# Tuning a minibinder against the anti-sigma F factor antagonist

The target is the anti-sigma F factor antagonist from Clostridia, a protein that helps regulate spore formation. The binding site is mostly helical, with a hydrophobic surface bordered by serines and arginines. Facing it are two helices of a 72-residue minibinder.

Target sequence: MSFIFNSKNRTLLVKITGELDLVTAKEFRERLDKAIDEMFTKNLFLDLTRVSFIDSSGLGVILGRYRKIQEKRGIMIIYGMNTNIKRILELSGILSIIPAFNSENEAWTYLERKSLKEA

Starting binder: MTEDEEIRAETQILQDGLLRFLLASVPYLSPERAGASARQFRDEQPEYGFTPEQLETFEAIMALIEARAAEQ

Folding the sequences together gives this model.
């Protein structure tokens, strides 16, 4: 499993490759928290394009990061899910709460619209 | 409903979802990994922000997971 981090305008973009499961979840959580803190992140984009599987451990990491971003009054966004991942996130309730899109461009468009309404 | 109340309600939906997924996963956990799973979830549980009632449910699920470990 691997991660690519990019930061722009207090938004941390995380591209994840592989599985978010019991084996990988701890490292993912720790590296993500470090990046959020060091980059003074307000908003978080999770790029799931290359994610093949998520289990309860991965869902726990997503919940913890959702809470962390909400405490900062930021926005968490997900994009790039395949059919299996979409089903998992639907069953867990994530897709009813966390905005989800097909692409990074749609995520930026959503964020920009949200920021203008708050201004 | 205030923005803070909406955030709490949305958070509870995600918390309940995690609990449902944890419970549903119990029959599929290998006995060999079940103990490590429970320890990891307990270590990370403070960040989930469970209410006292949700925490009771969480601990009940952890006990079911630990029972899987005893089936070895």
């Amino acid at each position: 499993m691997s991660f690519i981090f990019n930061s722009k305008n207090r938004t941390l973009l995380v591209k994840i490759t592989g599985e978010l499961d019991l084996v990988t979840a701890k490292e993912f959580r720790e590296r993500l928290d470090k990046a959020i803190d060091e980059m003074f992140t307000k908003n978080l984009f999770l790029d799931l394009t290359r994610v093949s599987f998520i289990d309860s451990s991965g869902l726990g990491v997503i919940l913890g990061r959702y809470r962390k971003i909400q405490e900062k009054r930021g926005i968490m966004i997900i994009y790039g899910m395949n059919t299996n991942i979409k089903r998992i996130l639907e069953l867990s309730g994530i897709l009813s709460i966390i905005p989800a899109f097909n692409s990074e461009n749609e995520a930026w468009t959503y964020l920009e619209r949200k920021s203008l309404k708050e201004a | 409903m205030t923005e803070d109340e909406e955030i709490r309600a949305e958070t509870q939906i995600l918390q309940d979802g995690l609990l449902r997924f944890l419970l549903a996963s119990v029959p599929y956990l290998s006995p060999e990994r079940a103990g490590a799973s429970a320890r990891q979830f307990r270590d990370e549980q403070p960040e989930y922000g469970f209410t006292p009632e949700q925490l009771e449910t969480f601990e009940a699920i952890m006990a079911l997971i630990e029972a899987r470990a005893a089936e070895q």

All structures and binding effects described here are predictions, not measurements.

At the outset, the binder's first helix lays Leu14, Leu18 and Phe21 against target residues including Leu59, Leu63, Ile88 and Ile94. Its second helix sets Phe41 and Tyr48 on the target and pairs Glu44 and Glu47 with the target's Arg29 and Arg65. Each step makes one or more swaps in the template, meaning the best design so far, and is judged against it.

## Step 1: p.Ser25Glu

After p.Ser25Glu, the predicted interface is far less stable. In the first helix, Ser25 only grazes the target's Ser56. Glutamate hydrogen-bonds to that serine but sits near the target's Asp55, another negative charge. Elsewhere, binder Arg20 loses its hydrogen bond to the backbone of target Leu91. Repulsion and lost contacts may outweigh the new bonds in this setting, and the starting design remains the template.

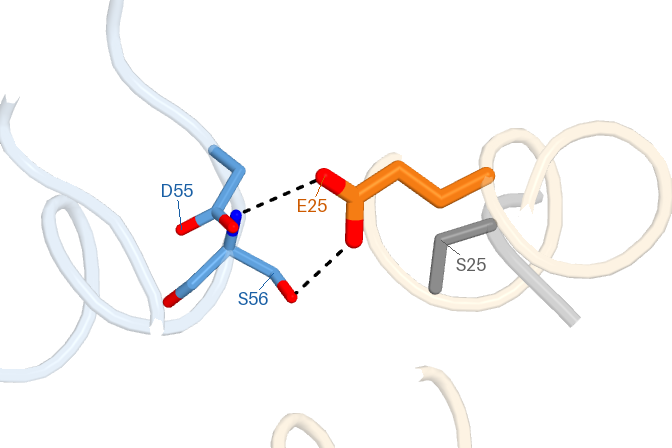
The p.Ser25Glu swap beside Asp55 and Ser56, with the old side chain gray, the new one orange and target residues blue. Only one of the repeated predictions is pictured each time, with dashes for its possible hydrogen bonds; the text goes by what most predictions agree on, which may be fewer bonds.

## Step 2: p.Phe21Val

The p.Phe21Val variant is expected to bind far less tightly than the template. Phe21 reaches from the first helix to the target's Leu59, Ile88 and Ser92. With valine, no reliable bound arrangement emerges. Although also hydrophobic, it is probably too short to fill the ring's space.

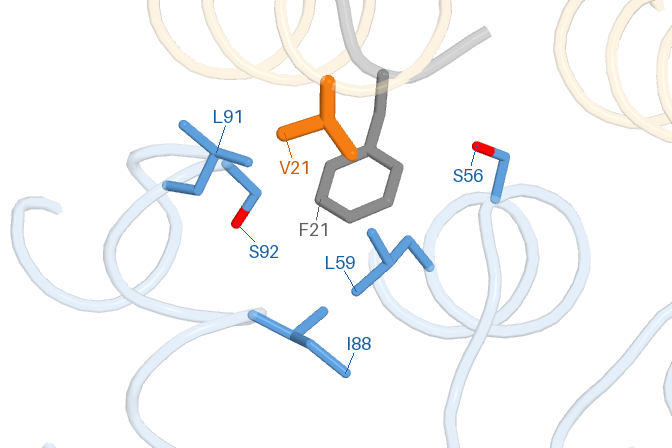
The p.Phe21Val swap with target Leu59, Ile88 and Ser92.

## Step 3: p.Leu14Ala

Next comes p.Leu14Ala, whose predicted binding is stronger than the template's. Midway along the first helix, leucine touches the target's Leu63, Tyr66, Ile94, Ile97 and Ile98, while alanine keeps only Ile94 and Ile97. In the binder's second helix, however, Arg33 and Ala36 now meet target Leu22, and Gln40 bonds to the backbone of target Ser57. A smaller side chain may let the whole binder settle better. This variant becomes the template.

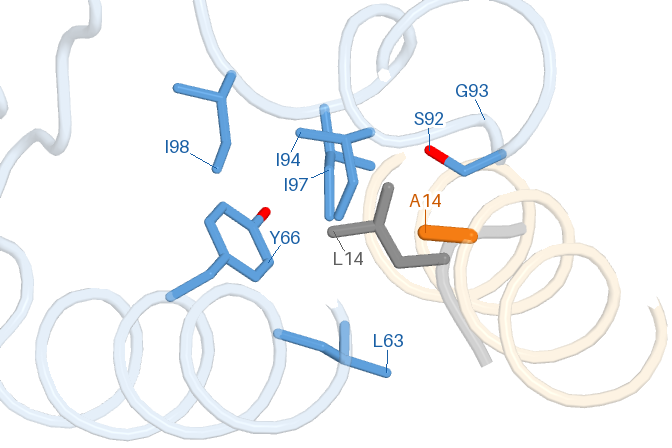
The p.Leu14Ala swap among target Leu63, Tyr66, Ile94 and Ile97.

## Step 4: p.Phe21Val

On the Ala14 template, p.Phe21Val is predicted to be highly detrimental to binding. The ring here rests against the target's Ser56, Leu59, Ile88, Leu91 and Ser92, and the valine variant again cannot be placed with confidence. Trimming position 14 apparently does not reduce the need for this large side chain.

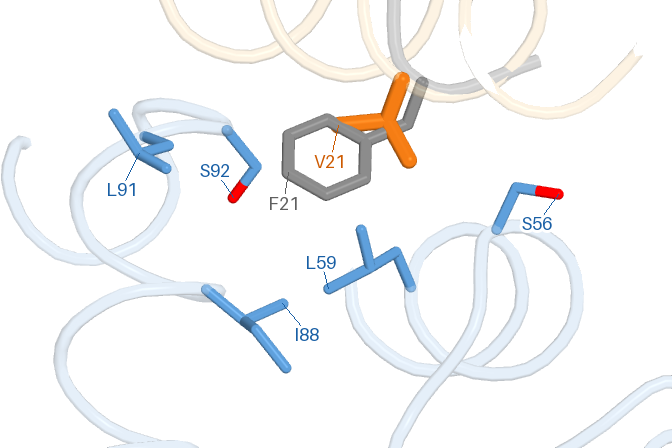
The p.Phe21Val swap with target Ser56, Leu59, Ile88 and Leu91.

## Step 5: p.Thr11Trp/p.Leu18Trp

With p.Thr11Trp/p.Leu18Trp, the modelled interface is much less stable. Both positions lie in the first helix. Trp11 presses on the target's Leu63, Tyr66 and Arg67, where threonine made little contact. Trp18 keeps target Leu59 and Leu63, loses Gly60 and bonds to the Ser56 backbone. The binder shifts, and its Ala14 leaves target Ile94 and Ile97. The added bulk may lever it out of place, though neither swap can be blamed alone.

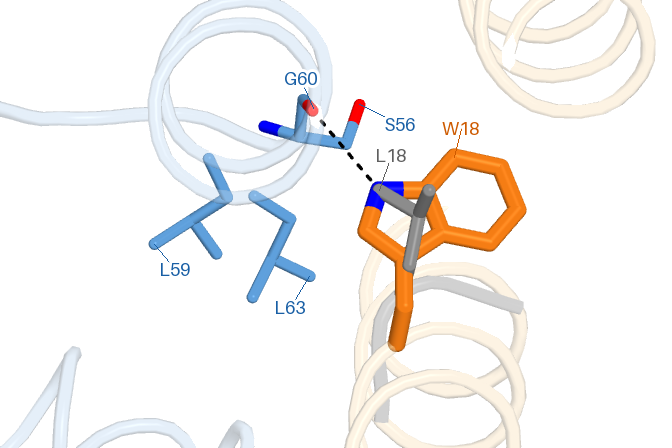
The p.Leu18Trp swap beside target Ser56, Leu59, Gly60 and Leu63.

## Step 6: p.Glu10Arg/p.Gln40Arg

The p.Glu10Arg/p.Gln40Arg variant is predicted to bind much more weakly than the template. Position 10, in the first helix, only skims the target's Ser96 and Ile97 with either residue. In the second helix, Gln40 hydrogen-bonds to the side chain and backbone of target Ser57, whereas Arg40 bonds to the backbone of target Leu22. Both swaps make the binder more positive, which may suit this arginine-bearing site poorly.

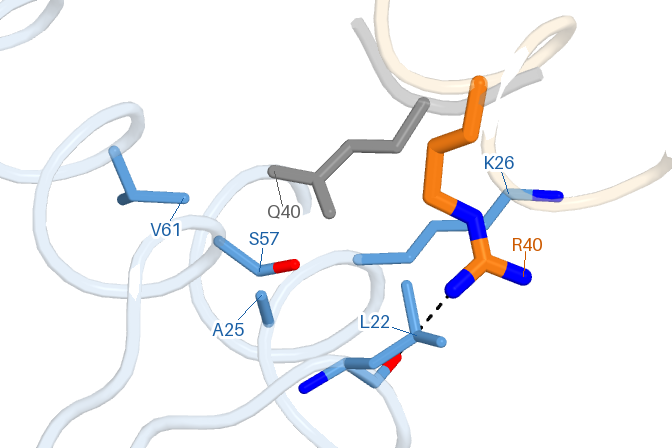
The p.Gln40Arg swap near target Leu22, Lys26 and Ser57.

## Step 7: p.Glu47Asp

For p.Glu47Asp, computed binding is weaker than the template's. From the second helix, Glu47 forms salt bridges with the target's Arg29 and Arg65. Aspartate keeps the Arg65 bridge and the backbone hydrogen bond to target Arg67, but loses Arg29. It carries the same charge on a side chain one carbon shorter, so reach seems to matter.

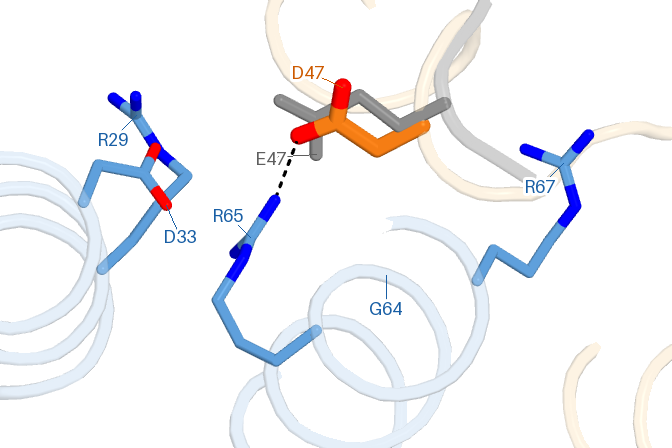
The p.Glu47Asp swap with target Arg29, Arg65 and Arg67.

## Step 8: p.Glu10Arg

Taken alone, p.Glu10Arg is detrimental to predicted binding. Neither side chain does more than brush the target's Ser96 and Ile97, so local contacts do not explain the result. Farther away, binder Arg33 and Ala36 lose touch with target Leu22. The setback is smaller than in step 6, suggesting that Arg40 adds a cost of its own there.

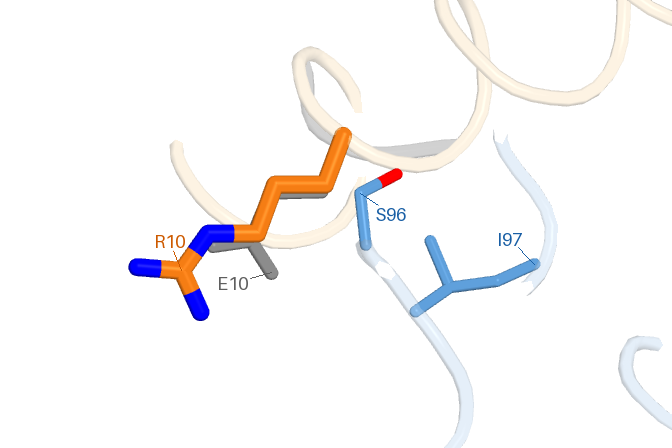
The p.Glu10Arg swap near target Ser96 and Ile97.

## Step 9: p.Phe21Met

The interface after p.Phe21Met is predicted to be far less stable. Phenylalanine nestles among the target's Leu59, Ile88 and Leu91, while methionine yields no trustworthy model of the complex. Since a long, flexible hydrophobic residue fares badly just as valine does, the broad, rigid shape of the ring is probably what counts.

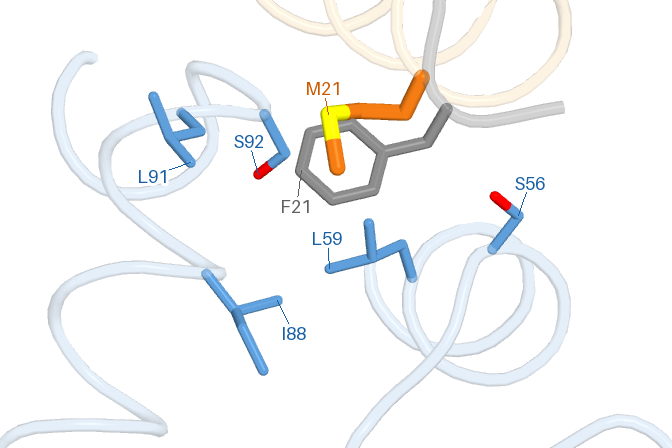
The p.Phe21Met swap among target Leu59, Ile88 and Leu91.

## Step 10: p.Glu44Pro

The p.Glu44Pro variant is expected to hold the target far less tightly than the template does. Proline still touches target Arg29 but cannot form glutamate's salt bridge, and binder Tyr48 comes away from target Leu63. Proline also lacks the backbone NH that helical hydrogen bonding uses, so distortion of the second helix is a likely contributor.

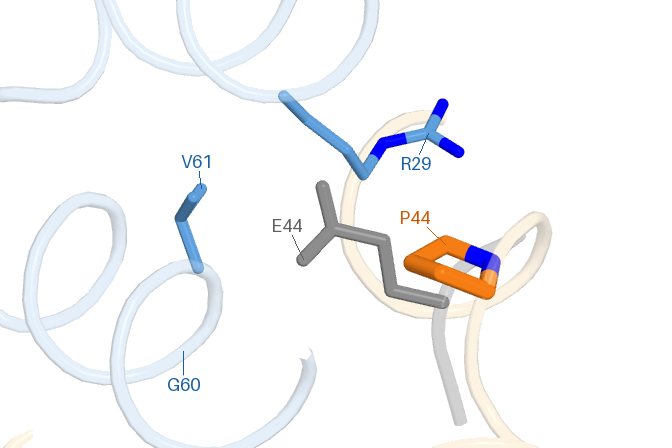
The p.Glu44Pro swap with target Arg29, Gly60 and Val61.

## Step 11: p.Gln40Ile/p.Glu44Asn

Here the variant is p.Gln40Ile/p.Glu44Asn, and its predicted binding is stronger than the template's. Ile40 trades glutamine's hydrogen bonds with target Ser57 for hydrophobic contact with target Leu22. Asn44 holds target Arg29 through a hydrogen bond in place of a salt bridge. Binder Asp43 also loses its bridge to that arginine, while binder Glu47 is no longer close to the target's negative Asp33.

Better packing and less crowding of acidic groups could both help, but the swaps' shares cannot be separated. Both join Ala14 in the template.

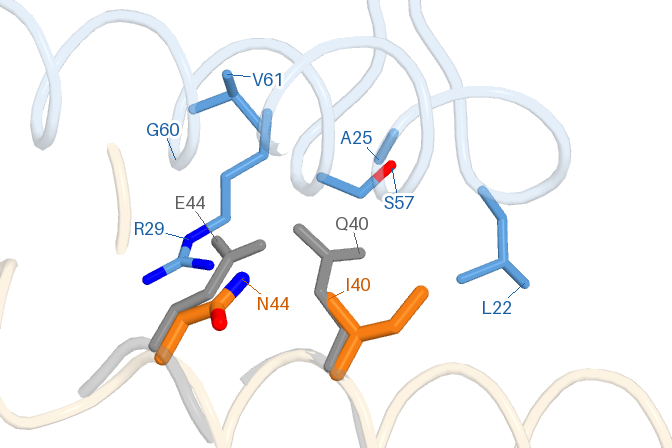
The p.Gln40Ile/p.Glu44Asn swaps with target Leu22, Arg29 and Ser57.

## Step 12: p.Ser25Glu

On this template, p.Ser25Glu is predicted to benefit binding. As in step 1, glutamate replaces a glancing contact with hydrogen bonds to the side chain and backbone of target Ser56, still close to Asp55. This time binder Arg20 keeps its hydrogen bond, and the binder's Leu18 and Leu22 also close in on Ser56.

The two backgrounds differ only at positions 14, 40 and 44, so those swaps presumably let the binder accommodate glutamate without sacrificing other contacts. Glu25 is carried forward.

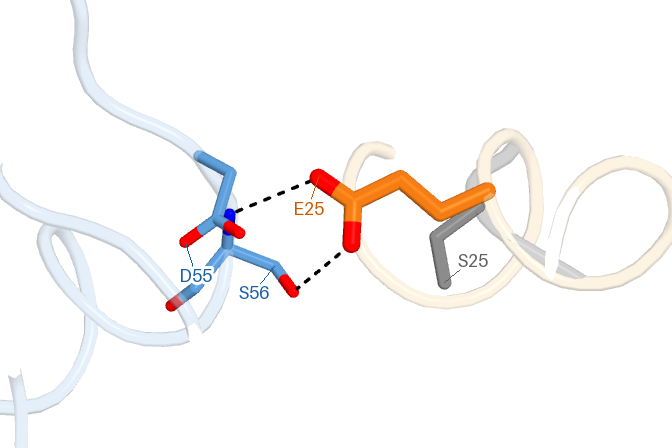
The p.Ser25Glu swap beside target Asp55 and Ser56.

## Step 13: p.Glu25Ile

After p.Glu25Ile, the computed interface is much less stable. Isoleucine removes the negative charge near target Asp55, but its side chain cannot hydrogen-bond to Ser56, and the binder's placement becomes uncertain. This polar edge of the site seems a poor home for a branched hydrocarbon.

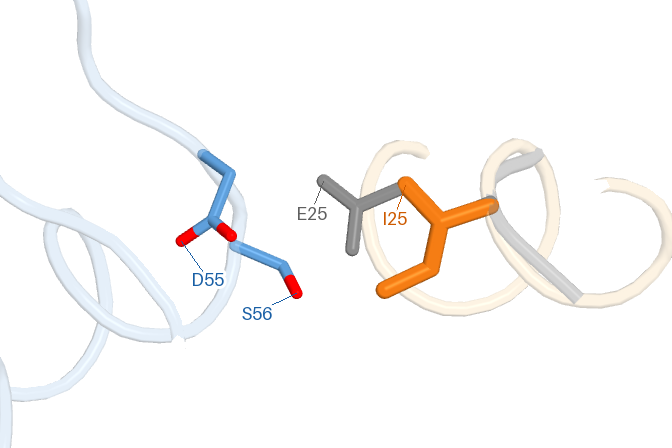
The p.Glu25Ile variant laid onto the template's pose, with target Asp55 and Ser56.

## Step 14: p.Pro46Ile

The p.Pro46Ile variant is predicted to bind far less tightly than the template. Pro46, in the second helix, hardly reaches the target's Arg67, yet the isoleucine variant has no dependable docked structure. Direct contacts do not account for this. Proline may shape the backbone that presents the binder's neighboring Glu47 and Tyr48.

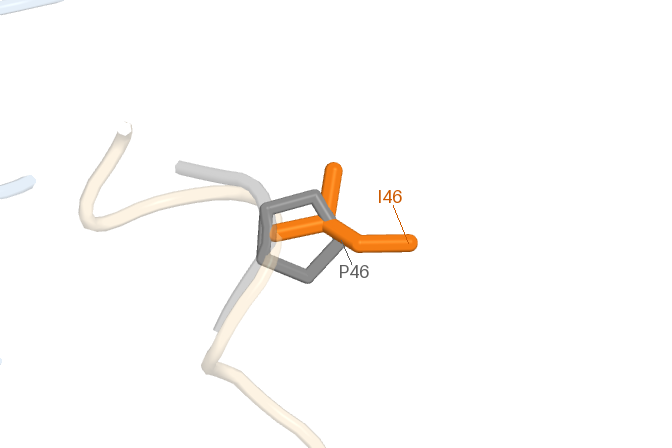
The p.Pro46Ile swap, with no target residue near enough to draw.

## Step 15: p.Ala14Gly/p.Arg33Ile

For p.Ala14Gly/p.Arg33Ile, modelled binding is far weaker than the template's. Before the swaps, Ala14 touches target Ile94 and Ile97, and Arg33 lies against target Leu22. Afterward, the complex is too uncertain to read contacts from. Glycine removes a packing methyl group and tends to loosen helices, while isoleucine lacks arginine's reach. Either or both could be responsible.

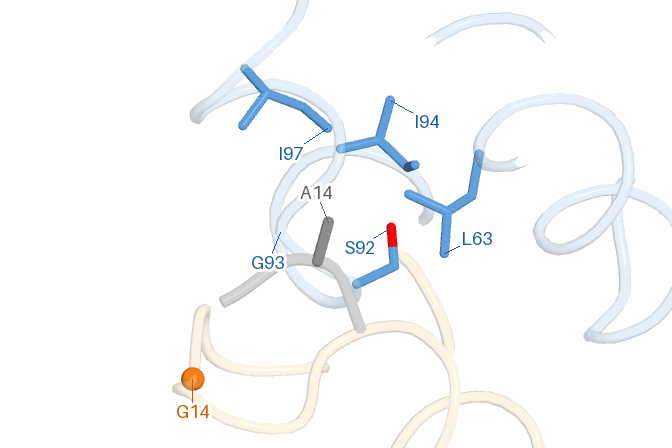
The p.Ala14Gly swap laid onto the template's pose, near target Leu63, Ile94 and Ile97.

## Step 16: p.Glu47Lys

As far as predicted binding goes, p.Glu47Lys is highly detrimental. Glutamate pairs with the target's Arg29 and Arg65, and lysine would bring a positive charge to that same spot. No convincing bound structure results, and repulsion is the natural suspect.

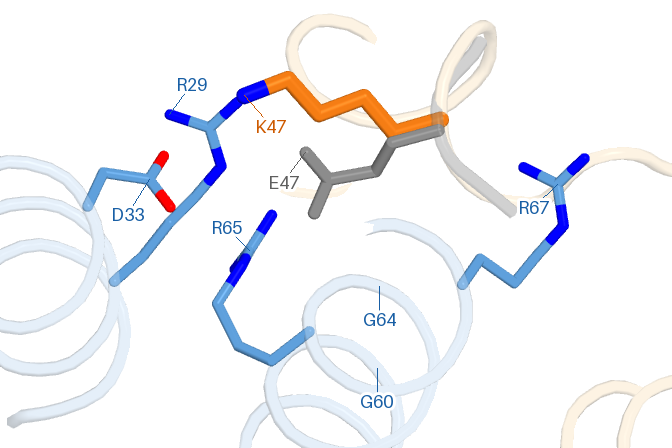
The p.Glu47Lys variant laid onto the template's pose, with target Arg29, Arg65 and Arg67.

## Step 17: p.Gln15His

With p.Gln15His, the interface is expected to be far less stable. Gln15, in the first helix, makes only faint contact with the target's Leu63 and Arg67. Histidine sits against Leu63, but binder Tyr48 loses its own contact there, while binder Ala14 and Phe21 lose target Ile94 and Ser56, respectively. The stiff ring may act as a wedge between the two proteins.

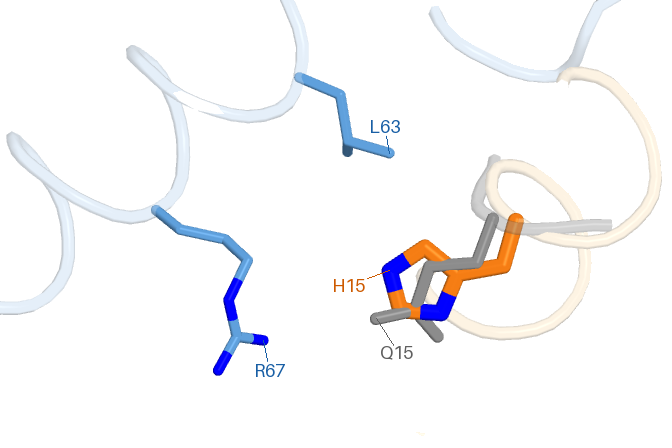
The p.Gln15His swap beside target Leu63 and Arg67.

## Step 18: p.Glu47Gly

The p.Glu47Gly variant is predicted to bind less tightly than the template. Its backbone still hydrogen-bonds to target Arg67, but the salt bridges to Arg29 and Arg65 disappear, as does the contact with Gly64. The variants at this position fit a simple reading: shortening or removing the acidic side chain hurts, and reversing its charge hurts more.

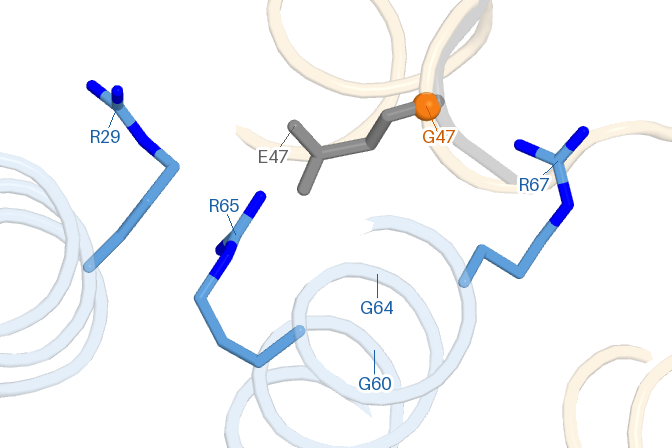
The p.Glu47Gly swap with target Arg29, Gly64, Arg65 and Arg67.

## The top-ranked design

The best design in the series is the step 12 variant, p.Leu14Ala/p.Ser25Glu/p.Gln40Ile/p.Glu44Asn. Its predicted binding is far better than the starting design's, and its interface is modelled with confidence.

Final binder: MTEDEEIRAETQIAQDGLLRFLLAEVPYLSPERAGASARIFRDNQPEYGFTPEQLETFEAIMALIEARAAEQ

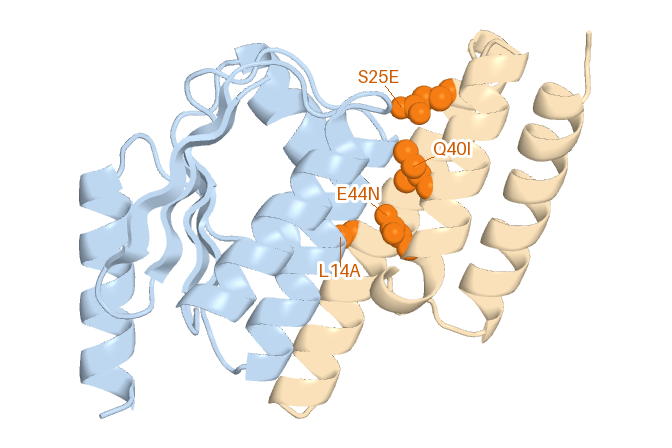
The final complex, with the target pale blue, the binder pale orange and the side chains that differ from the start as orange spheres.

## What this target wants from a binder

On the binder's first helix, the predictions favor phenylalanine at 21, set against target Leu59, Ile88 and Leu91; neither valine nor methionine substitutes. Binder Leu18 covers target Leu59 and Gly60, and position 14 does better with a small alanine than with leucine opposite target Ile94 and Ile97. Glutamate at 25 supplies hydrogen bonds to target Ser56, but context matters: it helps alongside Ala14, Ile40 and Asn44, and hurts in the starting design.

On the second helix, the predictions favor a long acidic side chain at 47, able to reach both Arg29 and Arg65 of the target. Hydrophobic Ile40 and neutral, polar Asn44 are favored as a pair, so a salt bridge at 44 appears dispensable. The binder's Phe41 and Tyr48 lay their rings over target Ser56 and Ser57, and Gly60 and Leu63, respectively, though neither is varied here.

The predictions argue against positive charge at binder positions 10 and 47, paired tryptophans at 11 and 18, histidine at 15, isoleucine at 25, and glycine at 14 combined with isoleucine at 33. They also favor leaving the second helix's backbone alone, keeping the proline at 46 and adding none at 44.